The target is the head-tail joining protein of an unclassified Caudoviricetes virus, or possibly one domain of it.

Target sequence: MAQEEFYLPGNLTGIATSGQFNGPEEDSEASVIYEHERCVAAWLEYTLENEGVSTTRRIQILPQPRNALSHSILPAGAKYRLIANVGNRGFFRGRIIY

Starting antibody Fv, numbered sequentially along each chain: VH: QVQLVQSGAEVKKPGSSVKVSCKASGYTLSKYYLHWVRQAPGQGLEWIGWILAGYDLIEYNEKFKGKATITADESTNTAYMELSSLRSEDTAVYYCARNSKKSPLGYWGQGTLVTVSS VL: DIQMTQSPSTLSASVGDRVTITCRSSQSLLYPNGVNYVEWYQQKPGKAPKLLIYKASNLQSGVPARFSGSGSGTEFTLTISSLQPDDFATYYCFQGGTRVATFGQGTKVEVK

The two are predicted to dock like this:
């Protein structure tokens, strides 16, 4: 299991992004644990190269109706980042376990 | 070899509770997702939830929130699922299962029959 | 939540028949890496489910070659090329890529 911590502070444009990190070496289940204030939406974004074609997918983290946990499959061989729409003086922070 | 060995069958009265165990061997329980699945008599499989004990993470199917409580004891390498306020519709076989490189439910316990009758 | 719908619910067949079971998902299970994260399980009475096919089309170790999986996106098929006596069982499709994991309702394959 690997873990990445992230902290995305709000800003005047409303959009915050993390640095990229390498995902798993093999396809794995992953959990995102997070806290937020003034965060309207958040995603885990990744890009895959397949036979010369680059495809980007976003896994939605927010909004969610019920808890501060998101769960999905992370494909191997991709680079990942967090993206959040965070109002000024807000934040989106947490960790990914994969 | 990965093995999941569950506790034996239980017969319970309505309103009581039951705690099913799932003892893991051949791996460290806290490092993998452990899922619980149920199957009522003559019915299909339903996913209940999972625990990732090393990170204190638990997720439930909304249907089972308030009914099921998933825990683990790392010192005995054993996961547990407690069912509260038992009713006849809770009669089912309950399975634990661990993720593998191939599937989220790659290794299965043998199942535990819980029978709730007056 | 993703719904997984199997057909048929019950299938009567004889030894030697080609058996086809279909599973349809309410949302695409195809990821950008070209992989469909769908599993097929076999279950016999009184036994835990046994993994047959993972990632839509890969045969699990120790599973006879007469089993195969195919499909992409929202429609998936389990095929038994020549049914054997050991294959009378209930079959389930499964997805675990979302917050709530989902099984199909099952297909019972029984003796004609």
């Amino acid at each position: 299991m690997a873990q990445e911590e992230f902290y995305l502070p709000g800003n005047l444009t409303g959009i915050a992004t993390s640095g990229q990190f390498n995902g798993p070496e093999e396809d794995s289940e992953a959990s995102v644990i997070y806290e937020h204030e003034r965060c309207v939406a958040a995603w885990l974004e990744y890009t895959l190269e397949n036979e010369g074609v680059s495809t980007t997918r976003r896994i939605q983290i927010l909004p969610q109706p019920r808890n501060a946990l998101s769960h999905s499959i992370l494909p191997a061989g991709a680079k990942y980042r967090l993206i959040a729409n965070v109002g000024n003086r807000g934040f989106f922070r947490g960790r990914i376990i994969y | 070899q990965v093995q999941l060995v569950q506790s034996g069958a239980e017969v319970k009265k309505p309103g009581s509770s039951v705690k099913v165990s799932c003892k893991a061997s051949g791996y460290t329980l806290s490092k993998y997702y452990l899922h619980w699945v149920r199957q009522a008599p003559g019915q299909g499989l339903e996913w209940i939830g999972w625990i990732l004990a090393g990170y204190d993470l638990i997720e439930y199917n909304e249907k089972f929130k308030g009914k099921a409580t998933i825990t683990a004891d790392e010192s005995t390498n054993t996961a547990y699922m407690e069912l509260s306020s038992l009713r006849s519709e809770d009669t089912a076989v309950y399975y634990c299962a661990r993720n593998s490189k191939k599937s989220p439910l790659g290794y299965w316990g043998q199942g535990t029959l819980v029978t709730v009758s007056s | 939540d993703i719904q997984m719908t199997q057909s048929p619910s019950t299938l009567s067949a004889s030894v030697g028949d080609r058996v086809t079971i279909t599973c349809r998902s309410s949302q695409s299970l195809l990821y950008p890496n070209g992989v469909n994260y769908v599993e097929w399980y076999q279950q016999k009475p009184g036994k835990a489910p046994k993994l047959l096919i993972y990632k839509a089309s890969n045969l699990q170790s120790g599973v006879p070659a007469r089993f195969s999986g195919s499909g992409s996106g929202t429609e998936f098929t389990l095929t038994i090329s020549s049914l054997q006596p050991d294959d009378f069982a209930t079959y389930y499709c499964f997805q675990g890529g979302t917050r709530v994991a989902t099984f199909g309702q099952g297909t019972k394959v029984e003796v004609k």

All structures and binding outcomes described here come from computational prediction rather than from measurement.

The first step makes the light-chain mutation Tyr31→Arg, and the variant is expected to be a weaker binder than the starting design, which remains the reference. The tyrosine, in CDR-L1, lies against target Arg57, Ile73 and Pro75. With arginine the model finds no reliable binding mode. In the loop as it stands, losing the ring and bringing a positive charge near target Arg57 may both be costly.

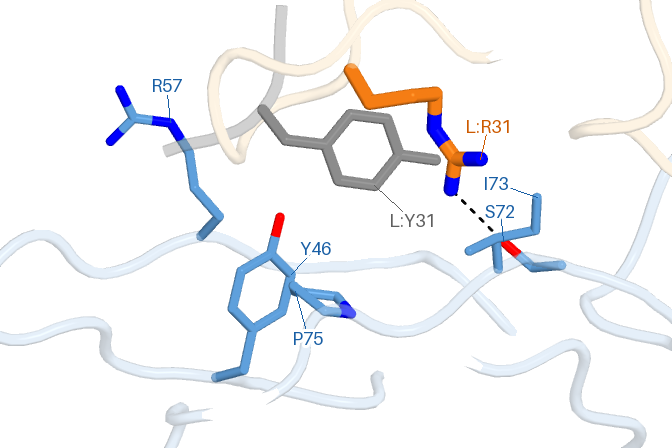
Light-chain Tyr31→Arg beside target Arg57, Ile73 and Pro75, with the old side chain gray, the new one orange and target residues blue. Here and below, any dashes link polar atoms that lie close in one sampled model; some don't hold up in repeat predictions, and the text doesn't count them.

Step 2 combines heavy-chain Tyr33→Leu and Trp50→Leu with light-chain Tyr37→Arg and Arg99→Tyr. A weaker binder is expected, and the reference stands. Heavy-chain Tyr33 and Trp50 both meet target His71, with Tyr33 also hydrogen-bonding to target Ser31, while light-chain Tyr37 hydrogen-bonds to target Asp27. Removing these aromatic groups together plausibly explains why the variant cannot be placed with confidence.

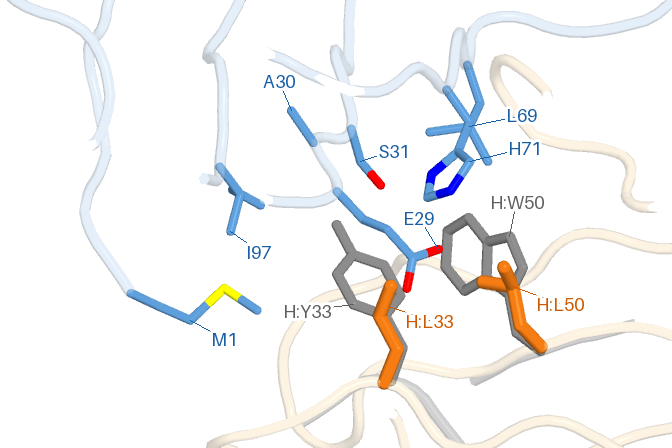
Heavy-chain Tyr33→Leu and Trp50→Leu, laid onto the earlier pose, near target Glu29, Ser31 and His71.

Heavy-chain Lys101→Thr joins light-chain Leu30→Val, Tyr31→Gly and Gly34→Asn in step 3. This variant is expected to be a weaker binder and is set aside. Its placement is uncertain, but threonine cannot keep the lysine's salt bridge to target Glu26, and glycine has nothing to replace the tyrosine ring. The other two positions had only grazed the target.

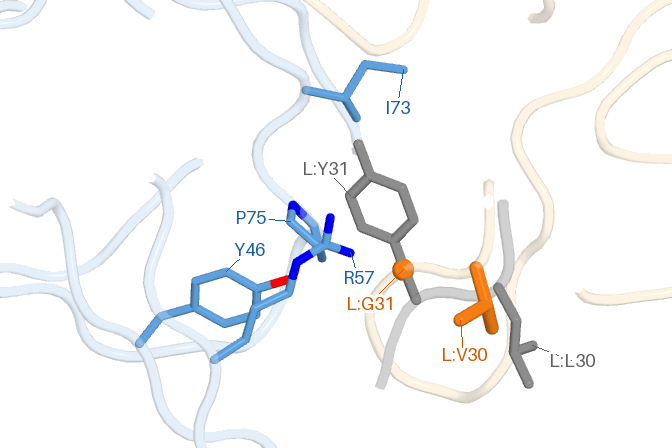
Light-chain Tyr31→Gly and Leu30→Val, laid onto the earlier pose, near target Arg57, Ile73 and Pro75.

Step 4 tries heavy-chain Tyr33→Trp and Tyr55→Gln with light-chain Tyr31→Gly and Thr98→Leu. The expectation is a weaker binder, so none is kept. No dependable complex emerges. Besides emptying light-chain position 31, the set replaces the heavy-chain Tyr55 ring, which rests on target Met1 and Ile97, with a polar side chain probably less suited to those hydrophobic neighbors.

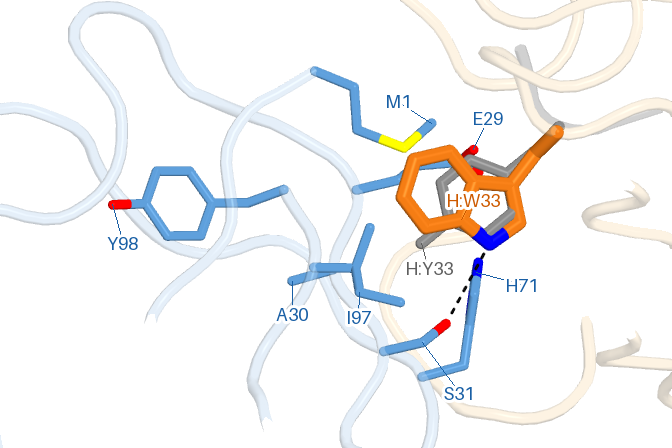
Heavy-chain Tyr33→Trp among target Met1, Glu29, Ser31 and His71.

In step 5, the heavy chain receives Leu52→Phe, Asn99→Lys and Ser103→Met. The result is expected to be a stronger binder and becomes the reference. Phe52 reaches beyond target Met1 to Ile97. In CDR-H3, Lys99 forms a salt bridge with target Glu29, which asparagine only leaned on. Met103 spreads across target Asp27, Ser28, Glu29 and Ile73, where serine made no lasting contact, although heavy-chain Pro104 leaves Glu29. Charge pairing and added packing could both contribute.

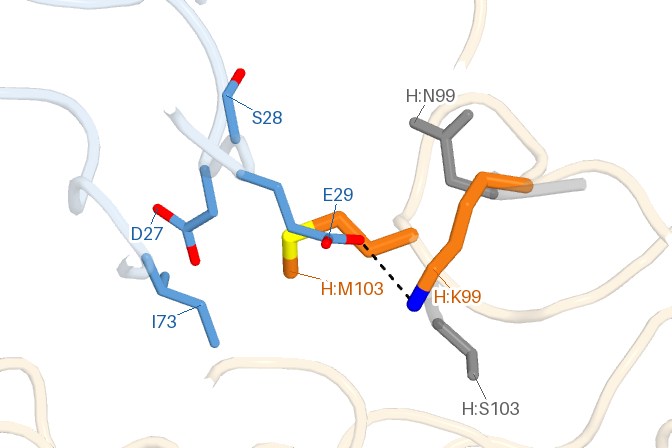
Heavy-chain Ser103→Met and Asn99→Lys beside target Asp27, Ser28, Glu29 and Ile73.

Step 6 makes light-chain Pro32→Gly alone. It is expected to yield a stronger binder and is carried forward. Proline sat against target Tyr46, Leu48, Thr55 and Arg57. Glycine gives up that packing but hydrogen-bonds to Tyr46 through its backbone, and light-chain Asn33 now meets target Pro75. Freed from the proline ring, the loop probably settles into a better fit.

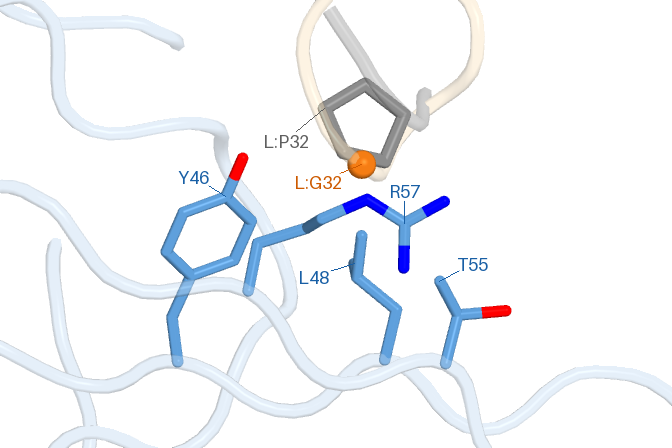
Light-chain Pro32→Gly near target Tyr46, Leu48, Thr55 and Arg57.

Step 7 brings heavy-chain Phe52→Leu together with light-chain Tyr31→Arg and Arg99→Gln. A stronger binder is expected, and all three enter the reference. In CDR-L3, Arg99 stood close to the similarly charged target Arg66, whereas neutral glutamine rests on target Ser70 and hydrogen-bonds to the His71 backbone. Relief of repulsion is a plausible gain, since contacts thin elsewhere: Leu52 loses target Ile97, heavy-chain Lys99 loses its salt bridge, and Arg31 only brushes target Tyr46. The arginine that fared poorly in step 1 is accommodated here, perhaps because glycine now follows it.

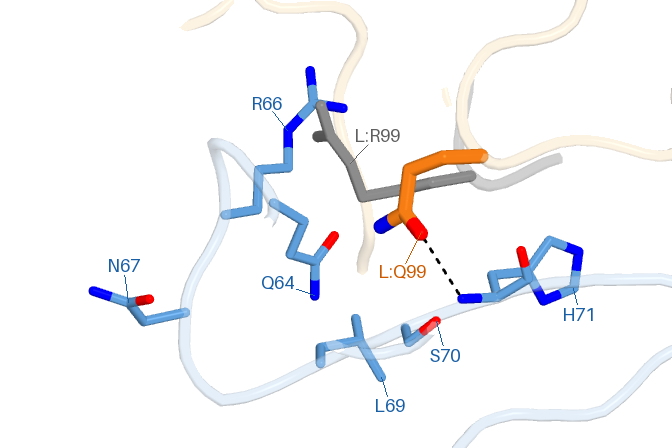
Light-chain Arg99→Gln beside target Arg66, Ser70 and His71.

With heavy-chain Tyr33→His and light-chain Tyr37→Lys and Val100→Asp, step 8 is expected to give a much weaker binder. The reference is unchanged. The variant has no trustworthy pose, but it removes the tyrosines that hydrogen-bond to target Ser31 and Asp27. Lysine could in principle pair with Asp27, and the new aspartate with target Arg66, yet complementary charges do not rescue this combination.

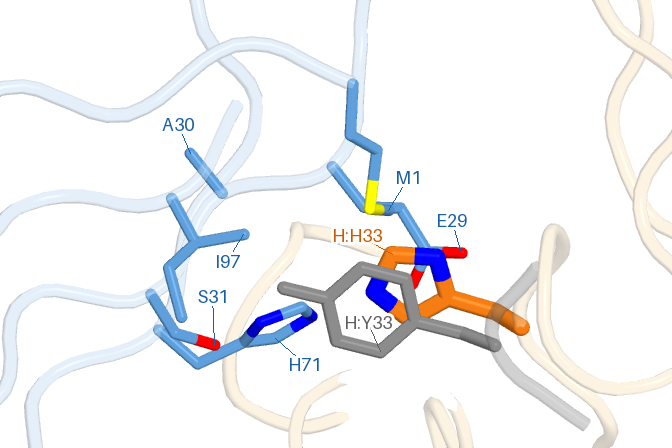
Heavy-chain Tyr33→His, laid onto the earlier pose, near target Met1, Glu29, Ser31 and His71.

Step 9 tests light-chain Asn33→Met, which is expected to leave binding about the same and is not retained. Asparagine touched target Pro75, while methionine lies along target Leu48, Asn50 and Thr55. Light-chain Arg31 also settles against target Tyr46 and Ile59. The contacts do not explain why this extra packing brings no gain.

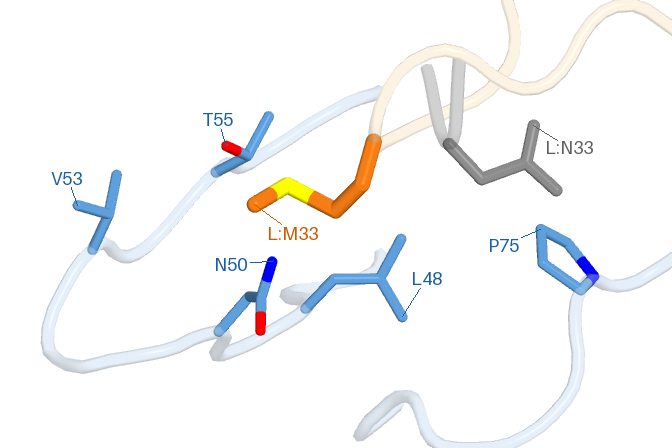
Light-chain Asn33→Met near target Leu48, Asn50, Thr55 and Pro75.

Heavy-chain Lys31→Arg and light-chain Arg31→Asn and Thr98→Ser make up step 10. The variant is expected to be a far weaker binder and is dropped. The heavy-chain arginine and the serine stay marginal, like their predecessors. Asn31 hydrogen-bonds to target Tyr46 and heavy-chain Lys99 regains its salt bridge, while light-chain Tyr37 stops packing against target Asp27. These shifts hardly account for so large a decline.

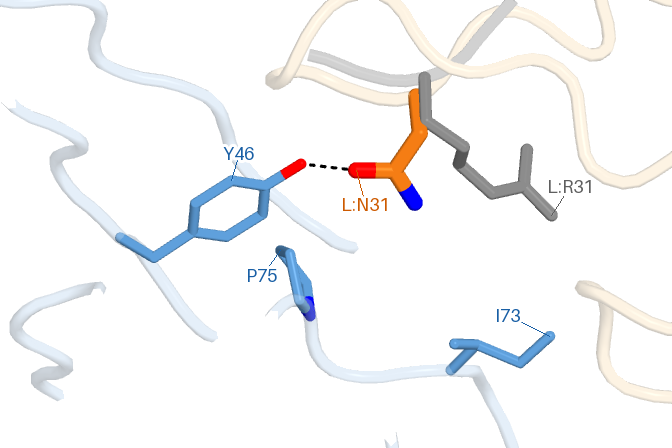
Light-chain Arg31→Asn near target Tyr46, Ile73 and Pro75.

Step 11 introduces heavy-chain Tyr55→Phe and Met103→Ser with light-chain Gly32→Leu. A much weaker binder is expected, so the reference holds. The model cannot settle on a complex. Serine presumably forfeits the methionine's broad contact around target Glu29, and leucine may restrict the backbone that bonded to target Tyr46. Phenylalanine keeps a ring for target Met1 and Ile97, and the cost of its missing hydroxyl is unknown.

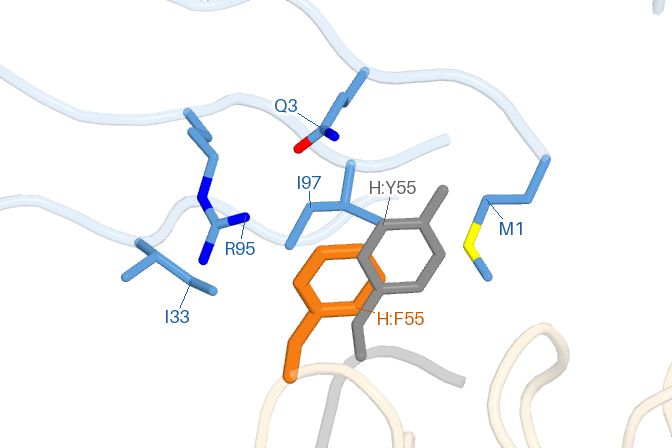
Heavy-chain Tyr55→Phe near target Met1 and Ile97.

In step 12, heavy-chain Asp56→Gly accompanies light-chain Gly32→Leu and Gln99→Arg. Expected to be a weaker binder, this variant is not kept. Position 56 makes no stable contact either way. Leu32 presses against target Tyr46, Leu48, Thr56 and Arg57 but loses the backbone hydrogen bond, reversing the trade of step 6. Arg99 bonds backbone to backbone with target His71, but gives up Ser70 and returns a positive charge to the vicinity of target Arg66. Either change could be responsible.

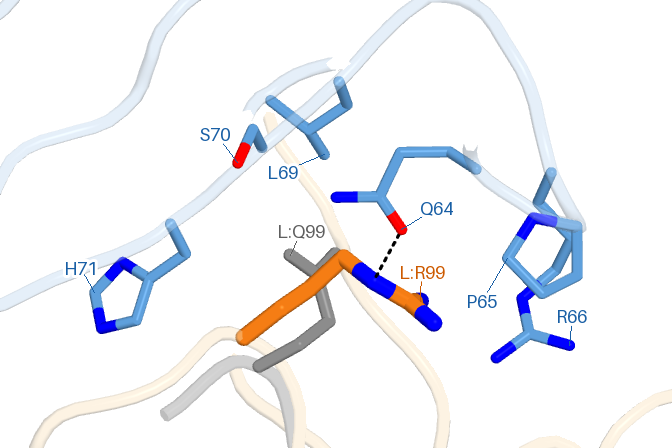
Light-chain Gln99→Arg near target Arg66, Ser70 and His71.

Step 13 combines heavy-chain Ile58→Leu with light-chain Asn33→Met, Gly34→Asn and Gly97→Met. The outcome is expected to be a stronger binder, and it takes over as the reference. Where Gly97 only skimmed the target, Met97 rests on target Ile73 and forms a hydrogen bond with it between backbones. Met33 covers target Leu48 and Thr55, while Leu58 and Asn34 remain peripheral. Light-chain Leu30 gains target Arg57, and heavy-chain Leu57 gains target Leu69. Because Met33 alone was neutral, the benefit probably needs its companions, with Met97 a plausible but unproven contributor.

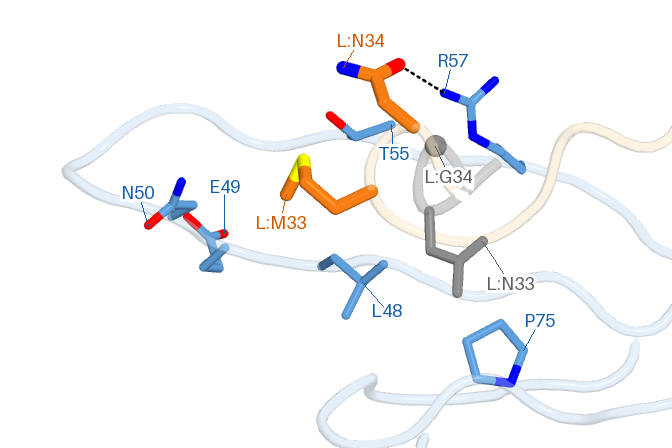
Light-chain Asn33→Met and Gly34→Asn near target Leu48, Thr55 and Arg57.

Step 14 makes heavy-chain Tyr33→Trp on its own. The variant is expected to be a comparable binder, and tyrosine stays. Tryptophan keeps target Met1, Glu29 and His71, adds Ala30 and Ile97, and hydrogen-bonds to Ser31 and His71. However, the bond to the Ser31 backbone disappears, and heavy-chain Leu57 leaves target Leu69. Gains and losses seem to cancel, which suggests that tryptophan alone did not cause the decline in step 4.

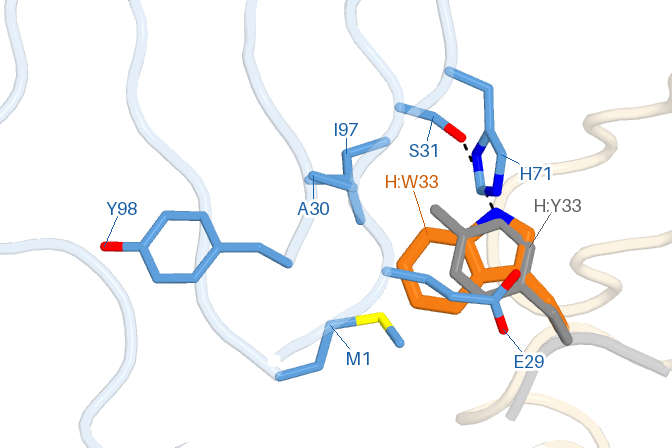
Heavy-chain Tyr33→Trp among target Met1, Glu29, Ala30, Ser31, His71 and Ile97.

Step 15 joins heavy-chain Met103→Gln to light-chain Leu30→Ile and Gly32→Arg. A far weaker binder is expected, and the reference persists. No convincing pose is found. Gly32 had been hydrogen-bonding through its backbone to target Tyr46 and Arg57, so arginine brings bulk and a like charge to a close approach. Branched isoleucine may also fit Arg57 less well, and polar glutamine may be a poor substitute against target Ile73.

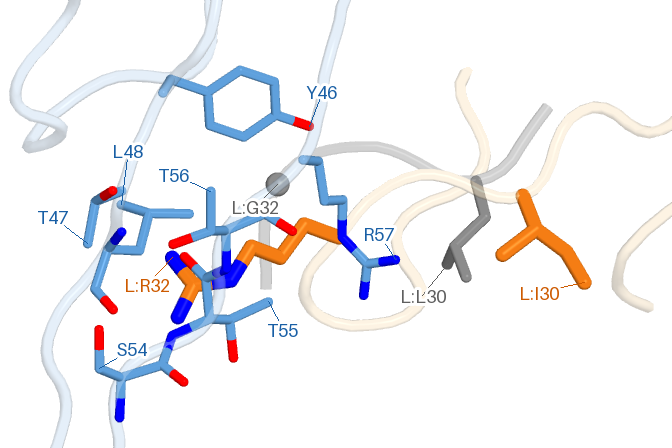
Light-chain Gly32→Arg and Leu30→Ile, laid onto the earlier pose, near target Tyr46, Leu48 and Arg57.

Heavy-chain Lys31→Thr, His35→Val and Tyr55→Phe come with light-chain Val100→Ile in step 16. This set is expected to make a much weaker binder and is discarded. The complex is too uncertain to read, but valine cannot supply the hydrogen bond from His35 to target Glu29. Lys31 and Val100 were marginal contacts, and the Tyr55 hydroxyl is again lost in company, so no single cause can be assigned.

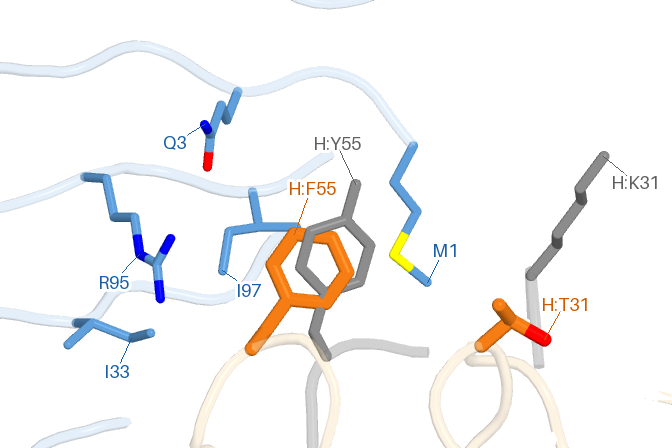
Heavy-chain Tyr55→Phe and Lys31→Thr near target Met1 and Ile97.

The best design is the reference from step 13, expected to be a far stronger binder than the start. It carries heavy-chain Ile58→Leu, Asn99→Lys and Ser103→Met, with light-chain Tyr31→Arg, Pro32→Gly, Asn33→Met, Gly34→Asn, Gly97→Met and Arg99→Gln.

Its sequence: VH: QVQLVQSGAEVKKPGSSVKVSCKASGYTLSKYYLHWVRQAPGQGLEWIGWILAGYDLLEYNEKFKGKATITADESTNTAYMELSSLRSEDTAVYYCARKSKKMPLGYWGQGTLVTVSS VL: DIQMTQSPSTLSASVGDRVTITCRSSQSLLRGMNVNYVEWYQQKPGKAPKLLIYKASNLQSGVPARFSGSGSGTEFTLTISSLQPDDFATYYCFQGMTQVATFGQGTKVEVK

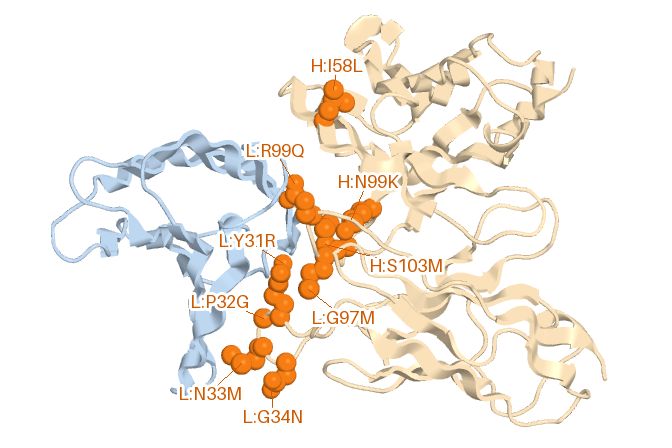
The final complex, with the target pale blue, the binder pale orange and side chains that differ from the start as orange spheres.

For this target, the predictions favor an aromatic hydrogen-bonding residue, tyrosine or tryptophan, at heavy-chain 33, facing target Ser31 and His71. Around it, heavy-chain Trp50, Leu52, Tyr55 and Leu57 cover the largely hydrophobic surface of target Met1, Ile33, Leu69 and Ile97. The acidic stretch of target Glu26, Asp27 and Glu29 is best met by a mix of charge, hydrogen bonding and packing: heavy-chain His35, Lys99, Lys101 and Met103, with light-chain Tyr37 and Lys55.

In the light chain, the predictions favor glycine at 32, whose backbone can approach target Tyr46 and Arg57. Beside it, the long Arg31 reaches target Tyr46, Ile59 and Pro75 and hydrogen-bonds to Ser72 and the Ile73 backbone. Met97 and neutral Gln99 engage the target strand from Leu69 to Ile73, while the acidic framework residues heavy-chain Glu62 and light-chain Asp1 pair with target Arg66.

The predictions argue against proline or bulk at light-chain 32, arginine at light-chain 99, shortening heavy-chain Met103, and stripping several aromatic contacts at once, though most of these warnings rest on combined mutations. Extra contact alone is no assurance of a stronger predicted binder.